Interviewer: The target is a DUF669 domain-containing protein from Phascolarctobacterium faecium: MAIKLVETGFSIIPEGIYIFKIVEVEYKKDFGKMIITLATKKGMKQIERYNLVKSNGEANEGAMKAFSFFAKTALNDFSLDEIDENDLIGCFVKGVIEHDRRESTKDPDKMVTFTKLTNLEPAIGFEESESSKGDPLDDLDNL

The starting nanobody, numbered sequentially, is: DVQLQASGGGSVQAGGSLRLSCVASQNIFSMSLMGWYRQVPGSQRERVALIGRPGINYAGSVEGRFTISRDNAKNSIYLQMNNLKPEDSAVYYCRANTRRIYWGQGTQVTVSS

Structure prediction before any mutation:
Amino acid sequence: MAIKLVETGFSIIPEGIYIFKIVEVEYKKDFGKMIITLATKKGMKQIERYNLVKSNGEANEGAMKAFSFFAKTALNDFSLDEIDENDLIGCFVKGVIEHDRRESTKDPDKMVTFTKLTNLEPAIGFEESESSKGDPLDDLDNL
Amino acid sequence: DVQLQASGGGSVQAGGSLRLSCVASQNIFSMSLMGWYRQVPGSQRERVALIGRPGINYAGSVEGRFTISRDNAKNSIYLQMNNLKPEDSAVYYCRANTRRIYWGQGTQVTVSS
Repeated sequence: MAIKLVETGFSIIPEGIYIFKIVEVEYKKDFGKMIITLATKKGMKQIERYNLVKSNGEANEGAMKAFSFFAKTALNDFSLDEIDENDLIGCFVKGVIEHDRRESTKDPDKMVTFTKLTNLEPAIGFEESESSKGDPLDDLDNL
Repeated sequence: DVQLQASGGGSVQAGGSLRLSCVASQNIFSMSLMGWYRQVPGSQRERVALIGRPGINYAGSVEGRFTISRDNAKNSIYLQMNNLKPEDSAVYYCRANTRRIYWGQGTQVTVSS
């Protein structure tokens, strides 16, 4: 007897332009890792990770610059010299989701898809319609 | 530097109300984020309510009971605290973030049962 297997419950945010709400911030201070969870209006999650400290213990200037840009965008203030990372919770950003397919590091015969969040801009709420990259049709399955 | 002066603390019975005020020494329109934190002795400061360019955010424990507001003409923010509970007892701090984070002196809120 065959049992039909079901999808195990991940969803990849379709490519497009979204407004995200920051719903969780975790700073693992001992590892220098900043983990930001963002959600679209429909509740799809994007996780942005910043490794602020390199494996050799030195500051990761590139990651610090990327996190700083994210934080200033979310707070809509590029003059800031410092933040409390918990101030980000409840803020919004506008950004572009693009897909990036790569070989799995665990299984080189398998391709995996990652979502990249790019082109960040300030936002003040879920006031704009979300869209995918490439306009979805009204009838949804034109192809 | 920004100076912040908080006032309006006091003692009330449970179910009562208080209104905190915080006056800034500079124009608050330019500030990305202002708001209120509170601290019980032996604990870290916790966020209560924030207002600024990103909008308004409340801690879950105060949502629906507390209301933050801003009066740019008076360079002030306010925290209206309704239906106070003993667990709201703390020192309340006004905070602003413009280039850096600035704290006011605390104002004590005590809620008796």

Designer: All structures and outcomes here are predicted by a model, not measured in experiments.

Interviewer: How does L33N/N97R, in CDR1 and CDR3, compare with the start?

Designer: It ranks better and becomes the incumbent. Asn97 hydrogen-bonded to the backbone of target Glu82; Arg97 instead lies against target Ile83 and forms a salt bridge with Asp87. Asn33 only grazes that aspartate, where Leu33 packed. As the nanobody shifts, its Tyr37 switches its hydrogen bond from target Asp87 to Asp84, its Arg47 reaches target Asn86, and its Arg53 leaves target Asn76. A positive charge plausibly suits this acidic stretch, though neither substitution is isolated.

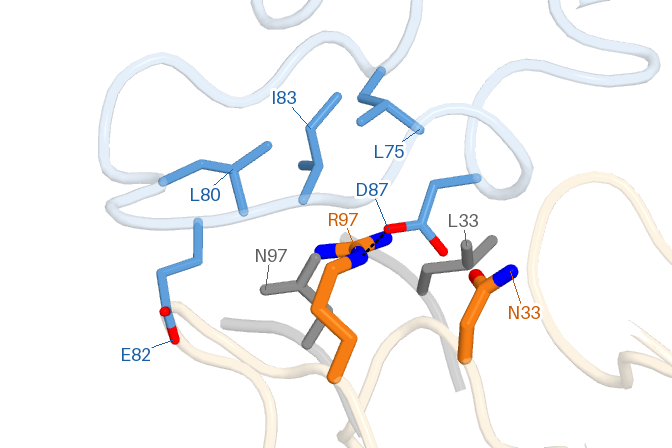
L33N/N97R near target Glu82, Ile83 and Asp87, with old side chains gray, new ones orange and target residues blue. Dashes in these pictures mark polar contacts in a single prediction; the text goes by what most predictions agree on, which may be fewer bonds.

Interviewer: What does R95L do in CDR3?

Designer: It brings a large predicted loss, with no reliable placement on the target. Arg95 forms salt bridges with target Asp84 and Asp87. Leucine offers neither charge nor hydrogen bonds, probably leaving those carboxylates short of a partner.

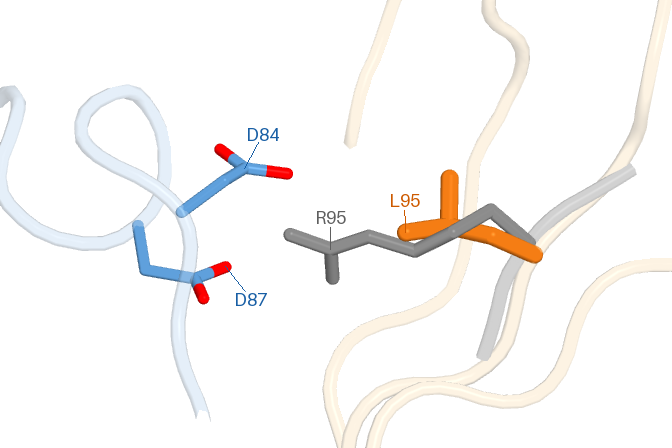
R95L overlaid on the earlier pose, beside target Asp84 and Asp87.

Interviewer: And L50R/R97V, across CDR2 and CDR3?

Designer: That design ranks far worse. Arg50 trades leucine's packing on target Asn86 for a hydrogen bond to the Asp87 backbone. Val97 loses arginine's salt bridge and merely brushes target Leu80. The binder moves, gaining contacts with target Asn76 and Asp77 while its Tyr37 and Arg47 lose theirs. Putting an arginine elsewhere apparently doesn't compensate.

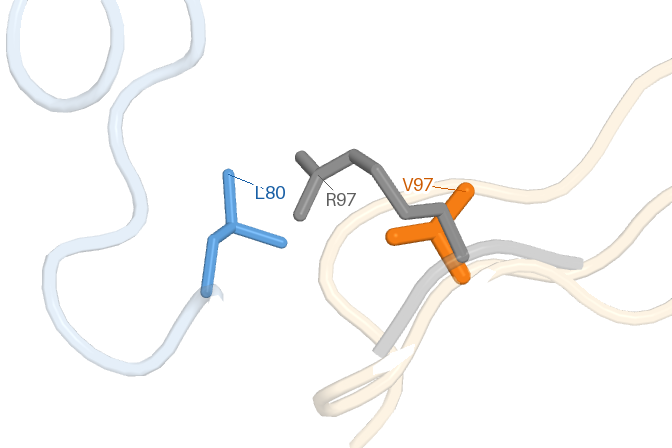
R97V near target Leu80, with the old binder overlaid on the new pose.

Interviewer: What about R99K/R100H, both in CDR3?

Designer: The pair underperforms in silico. Arg99 makes a salt bridge with target Asp81, a hydrogen bond to the Ser79 backbone, and backbone-to-backbone bonds with Asp81 and Glu82. Lys99 rests on Ser79 and Asp81, but of those bonds keeps only the backbone link to Asp81. His100 hydrogen-bonds to that aspartate, which Arg100 hardly reached, yet seemingly cannot make up the difference.

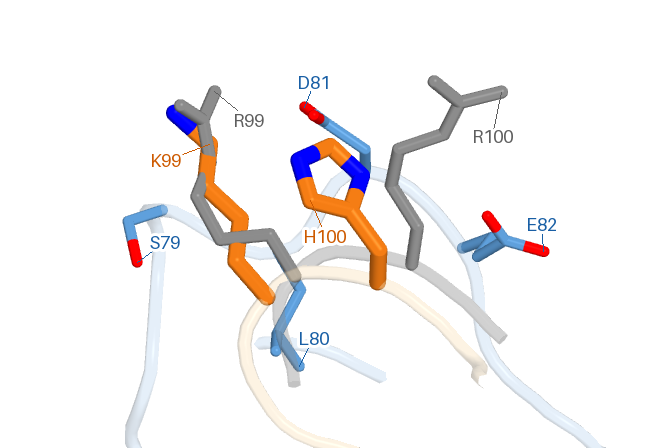
R99K/R100H beside target Ser79, Asp81 and Glu82.

Interviewer: How does N33D/R99L fare?

Designer: It is much less likely to bind, by the model, and has no dependable pose. Asp33 would put a negative charge near target Asp87, and Leu99 cannot reproduce arginine's salt bridge with target Asp81. Either could be responsible.

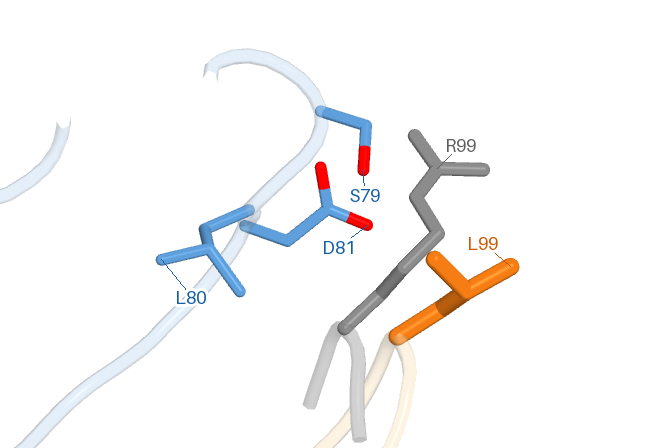
R99L overlaid on the earlier pose, near target Ser79, Leu80 and Asp81.

Interviewer: What happens with P54D in CDR2 plus R97N?

Designer: It ranks far worse, and the model cannot settle on a complex. Pro54 sits against target Gly90 and Cys91, a strand surface offering aspartate no countercharge. Asn97 also gives up the salt bridge to target Asp87, so the cause is ambiguous.

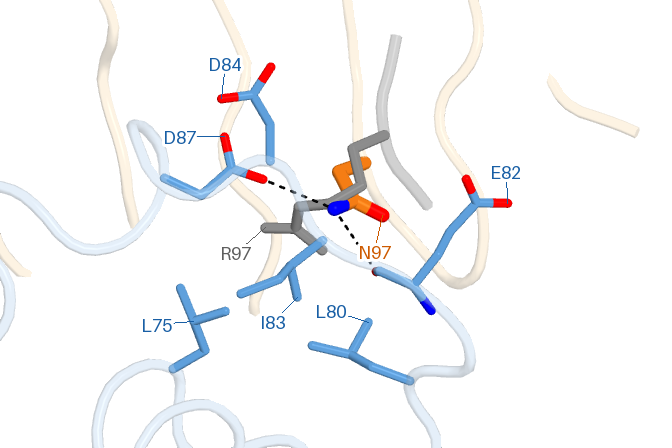
R97N near target Glu82, Ile83 and Asp87.

Interviewer: And R100K alone?

Designer: The ranking is essentially unchanged, and the incumbent stays. Arg100 skims target Asp81 and Glu82, while Lys100 leans on Glu82. Both are long and positive, and neither forms a salt bridge, which may make them interchangeable.

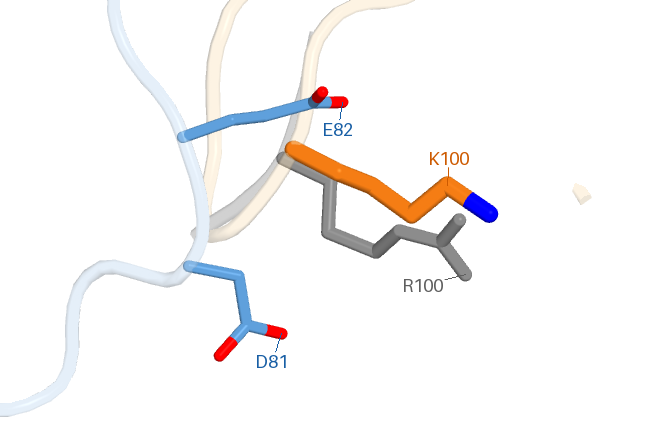
R100K beside target Asp81 and Glu82.

Interviewer: What does R99G give?

Designer: A large predicted loss, without a trustworthy pose. Glycine could in principle keep the backbone bonds to target Asp81 and Glu82, but it removes the whole side chain and makes the loop more flexible. I infer that a backbone alone is not enough here.

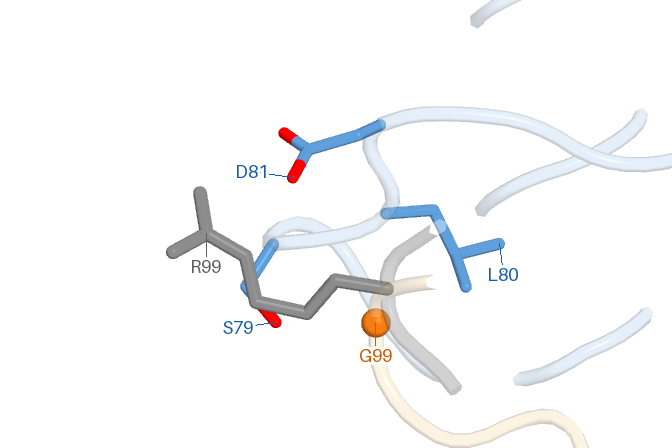
R99G near target Ser79, Leu80 and Asp81.

Interviewer: How about N33Y?

Designer: The modelled interface deteriorates sharply. Tyr33 touches more than asparagine did, packing against target Leu75 and Asp87 and hydrogen-bonding to the latter. But the binder shifts: its Tyr37 swaps target Asp84 for Asp87, and its Arg47 loses target Asn86. The ring may be too bulky for the incumbent's arrangement, despite its own good contacts.

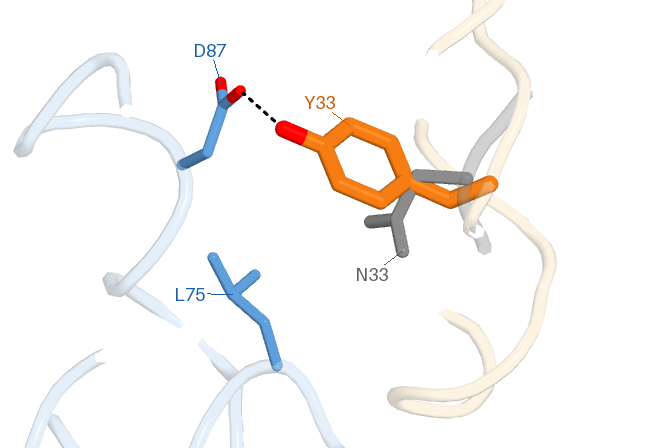
N33Y near target Leu75 and Asp87, with the old binder overlaid on the new pose.

Interviewer: Where does P54G/R97N land?

Designer: It ranks worse. Gly54 makes only glancing contact with the target strand that proline packed against. Asn97 hydrogen-bonds to target Asp87 and the Glu82 backbone, but lacks arginine's salt bridge and Ile83 packing, and binder Arg99 loses its backbone bond to Glu82. Since P54D/R97N fares worse still, aspartate seems less welcome than glycine at binder position 54.

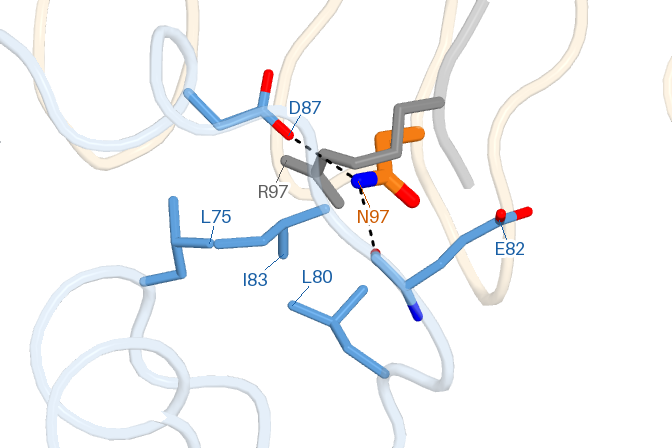
R97N beside target Glu82, Ile83 and Asp87.

Interviewer: What comes of R95Y/R99Y?

Designer: It ranks about level with the incumbent, which stays. Tyr95 replaces two salt bridges with packing on target Asp84 and Asp87 and a hydrogen bond to Asp87. Tyr99 keeps the backbone pairing with target Asp81 and Glu82, but loses the salt bridge and the Ser79 bond. Binder Asn33 gains a bond to target Asp87, and binder Ile101 packs on Asp84. The substitutions could both be neutral, or could cancel.

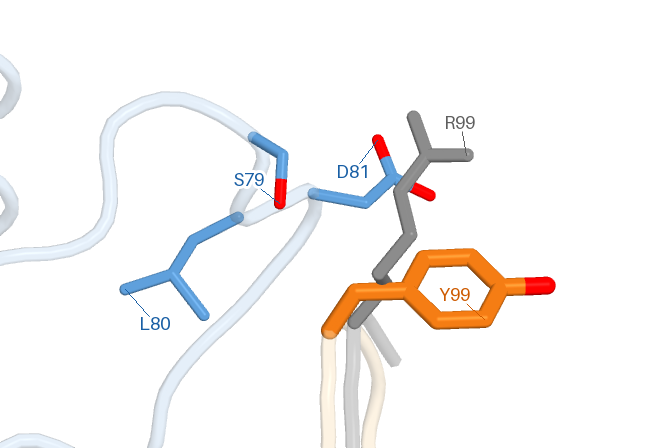
R99Y near target Ser79, Leu80 and Asp81.

Interviewer: And N57D in CDR2 with R100Y?

Designer: That underperforms badly in silico, yielding no convincing complex. Asn57 lies against target Ile89, where a charge may be costly, and Tyr100 removes a positive charge near target Asp81 and Glu82. The old contacts are modest and don't explain so large a drop.

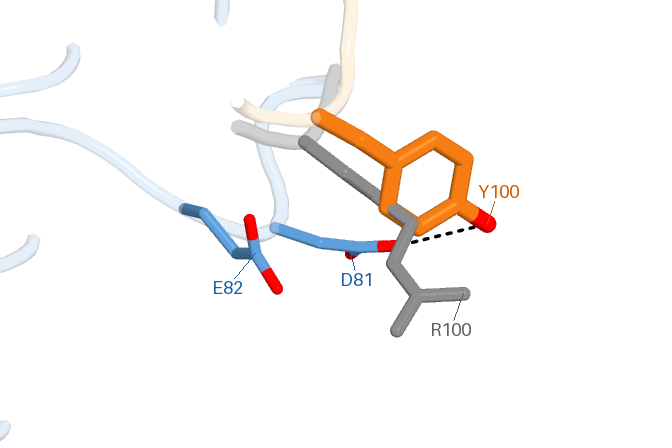
R100Y beside target Asp81 and Glu82.

Interviewer: What does R53Y/P54A do in CDR2?

Designer: It gives a predicted gain and is the new incumbent. Arg53 had no lasting contact, whereas Tyr53 packs against target Leu75 and Cys91. Ala54 preserves proline's contacts with target Gly90 and Cys91. Binder Asn33 also bonds to target Asp87, and binder Arg97 reaches target Leu80. An aromatic ring plausibly suits this hydrophobic patch, though alanine may contribute too.

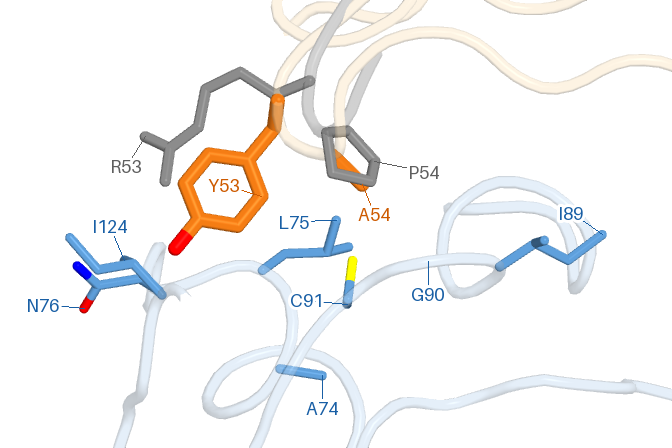
R53Y/P54A near target Leu75, Gly90 and Cys91.

Interviewer: How does R99H compare with that?

Designer: It is less likely to bind, by the model. His99 retains the backbone pairing with target Asp81 and Glu82, but not the salt bridge or the Ser79 bond, and binder Arg97 slips off target Leu80. Shorter and mostly neutral, histidine seems an incomplete stand-in for arginine.

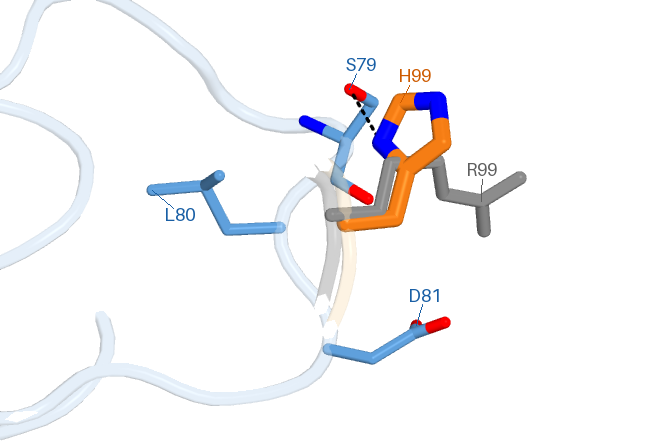
R99H beside target Ser79, Leu80 and Asp81.

Interviewer: What about N33R/R97I?

Designer: The design ranks far worse. Arg33 bonds to the backbone of target Asp87 and Ile89, replacing asparagine's bond to Asp87. Ile97 keeps only the contact with target Leu80, so the salt bridge is gone. Binder Tyr53 reaches target Ile124, but binder Tyr37 loses its bond to target Asp84, and binder Arg47 and Leu50 stop packing on target Asn86. Again, relocating the arginine appears not to preserve its role.

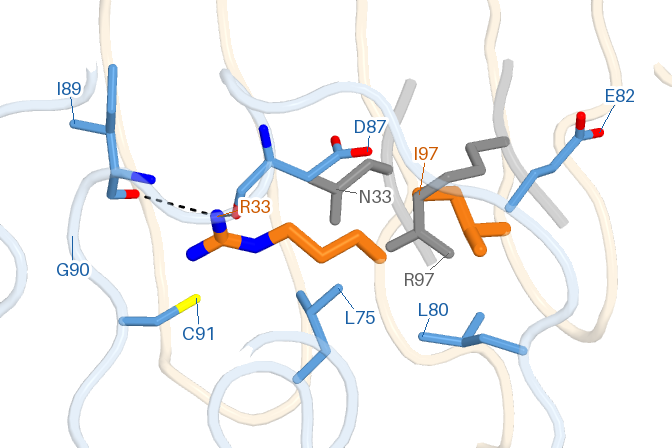
N33R/R97I near target Leu80, Asp87 and Ile89.

Interviewer: And R95Y by itself?

Designer: It outperforms the incumbent in silico and takes its place. Arginine's salt bridges give way to a ring that packs on target Asp84 and Asp87 and hydrogen-bonds to Asp87, while binder Tyr37 adds packing on Asp84. Given the R95L result, this site seems to need a hydrogen-bond donor with reach rather than a charge. R99Y may have masked this benefit earlier, although CDR2 differed then.

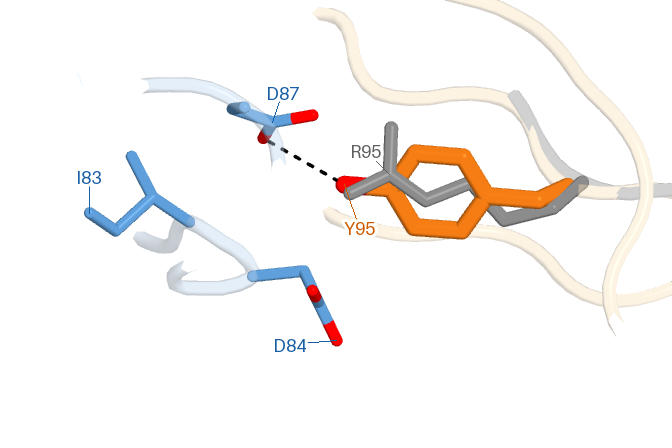
R95Y beside target Ile83, Asp84 and Asp87.

Interviewer: What is the result of N57L/R97D?

Designer: A large predicted loss, with no credible binding arrangement. Asp97 would face target Asp87 with a like charge and give up arginine's reach to Leu80 and Ile83. Repulsion is a likely cause, but the effect of Leu57, where asparagine met target Ile89, cannot be separated.

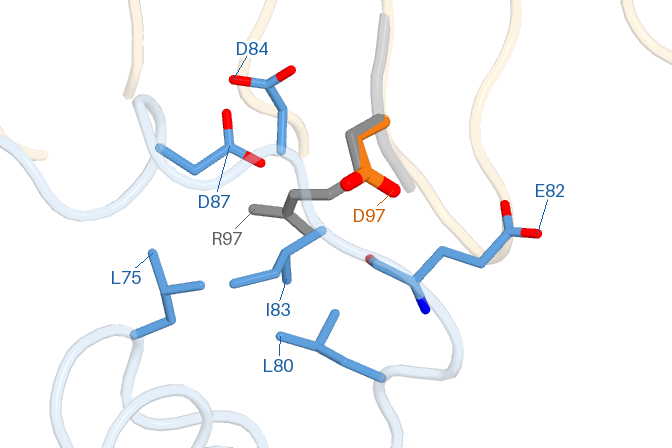
R97D overlaid on the earlier pose, near target Leu80, Ile83 and Asp87.

Interviewer: How does Y53L/R99K do?

Designer: The modelled interface deteriorates. Leu53 fails to hold tyrosine's contacts with target Leu75 and Cys91, suggesting that hydrophobicity alone is insufficient. Lys99 keeps the backbone pairing and bonds to target Ser79, but its salt bridge goes to Asp77 rather than Asp81. Either change could account for the loss.

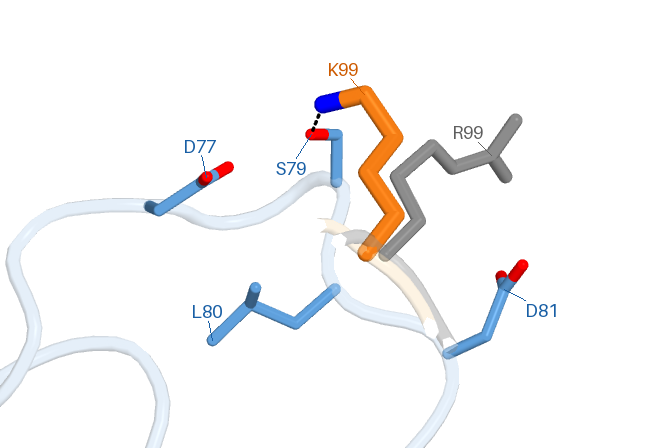
R99K near target Asp77, Ser79 and Asp81.

Interviewer: Which design is best overall?

Designer: The one carrying L33N/R53Y/P54A/R95Y/N97R, which ranks far better than the start and has a confidently predicted interface: DVQLQASGGGSVQAGGSLRLSCVASQNIFSMSNMGWYRQVPGSQRERVALIGYAGINYAGSVEGRFTISRDNAKNSIYLQMNNLKPEDSAVYYCYARTRRIYWGQGTQVTVSS

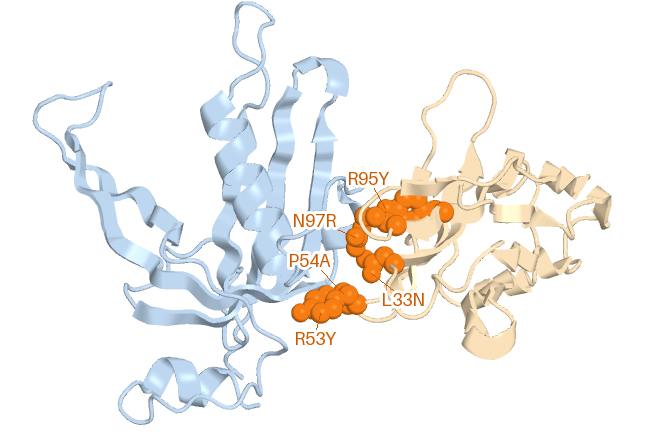
The whole final complex, with the target pale blue, the binder pale orange and side chains that differ from the start as orange spheres.

Interviewer: What does this target want from a binder?

Designer: The predictions favor a CDR3 matched to the target's acidic stretch from Asp81 to Asp87. That means arginine at binder position 99 for target Asp81, arginine at 97 for target Asp87, and a large hydrogen-bond donor at 95, where tyrosine beats arginine. Binder Arg99 and Ile101 add backbone bonds along the target loop, and position 100 accepts arginine or lysine.

Around that core, framework Tyr37 holds target Asp84, while binder Arg47 and Leu50 rest on target Asn86. In CDR2, the model favors tyrosine at 53 with alanine at 54 against target Leu75, Gly90 and Cys91, and the best design keeps Asn57 on target Ile89. At binder position 33, it prefers compact asparagine to tyrosine.

The predictions argue against leucine at 95, glycine or histidine at 99, and giving up Arg97, though that is only tested alongside other substitutions. With the same caveat, every design adding an aspartate ranks far worse. New contacts also appear to be a poor bargain when they pull the framework away from target Asp84 and Asn86.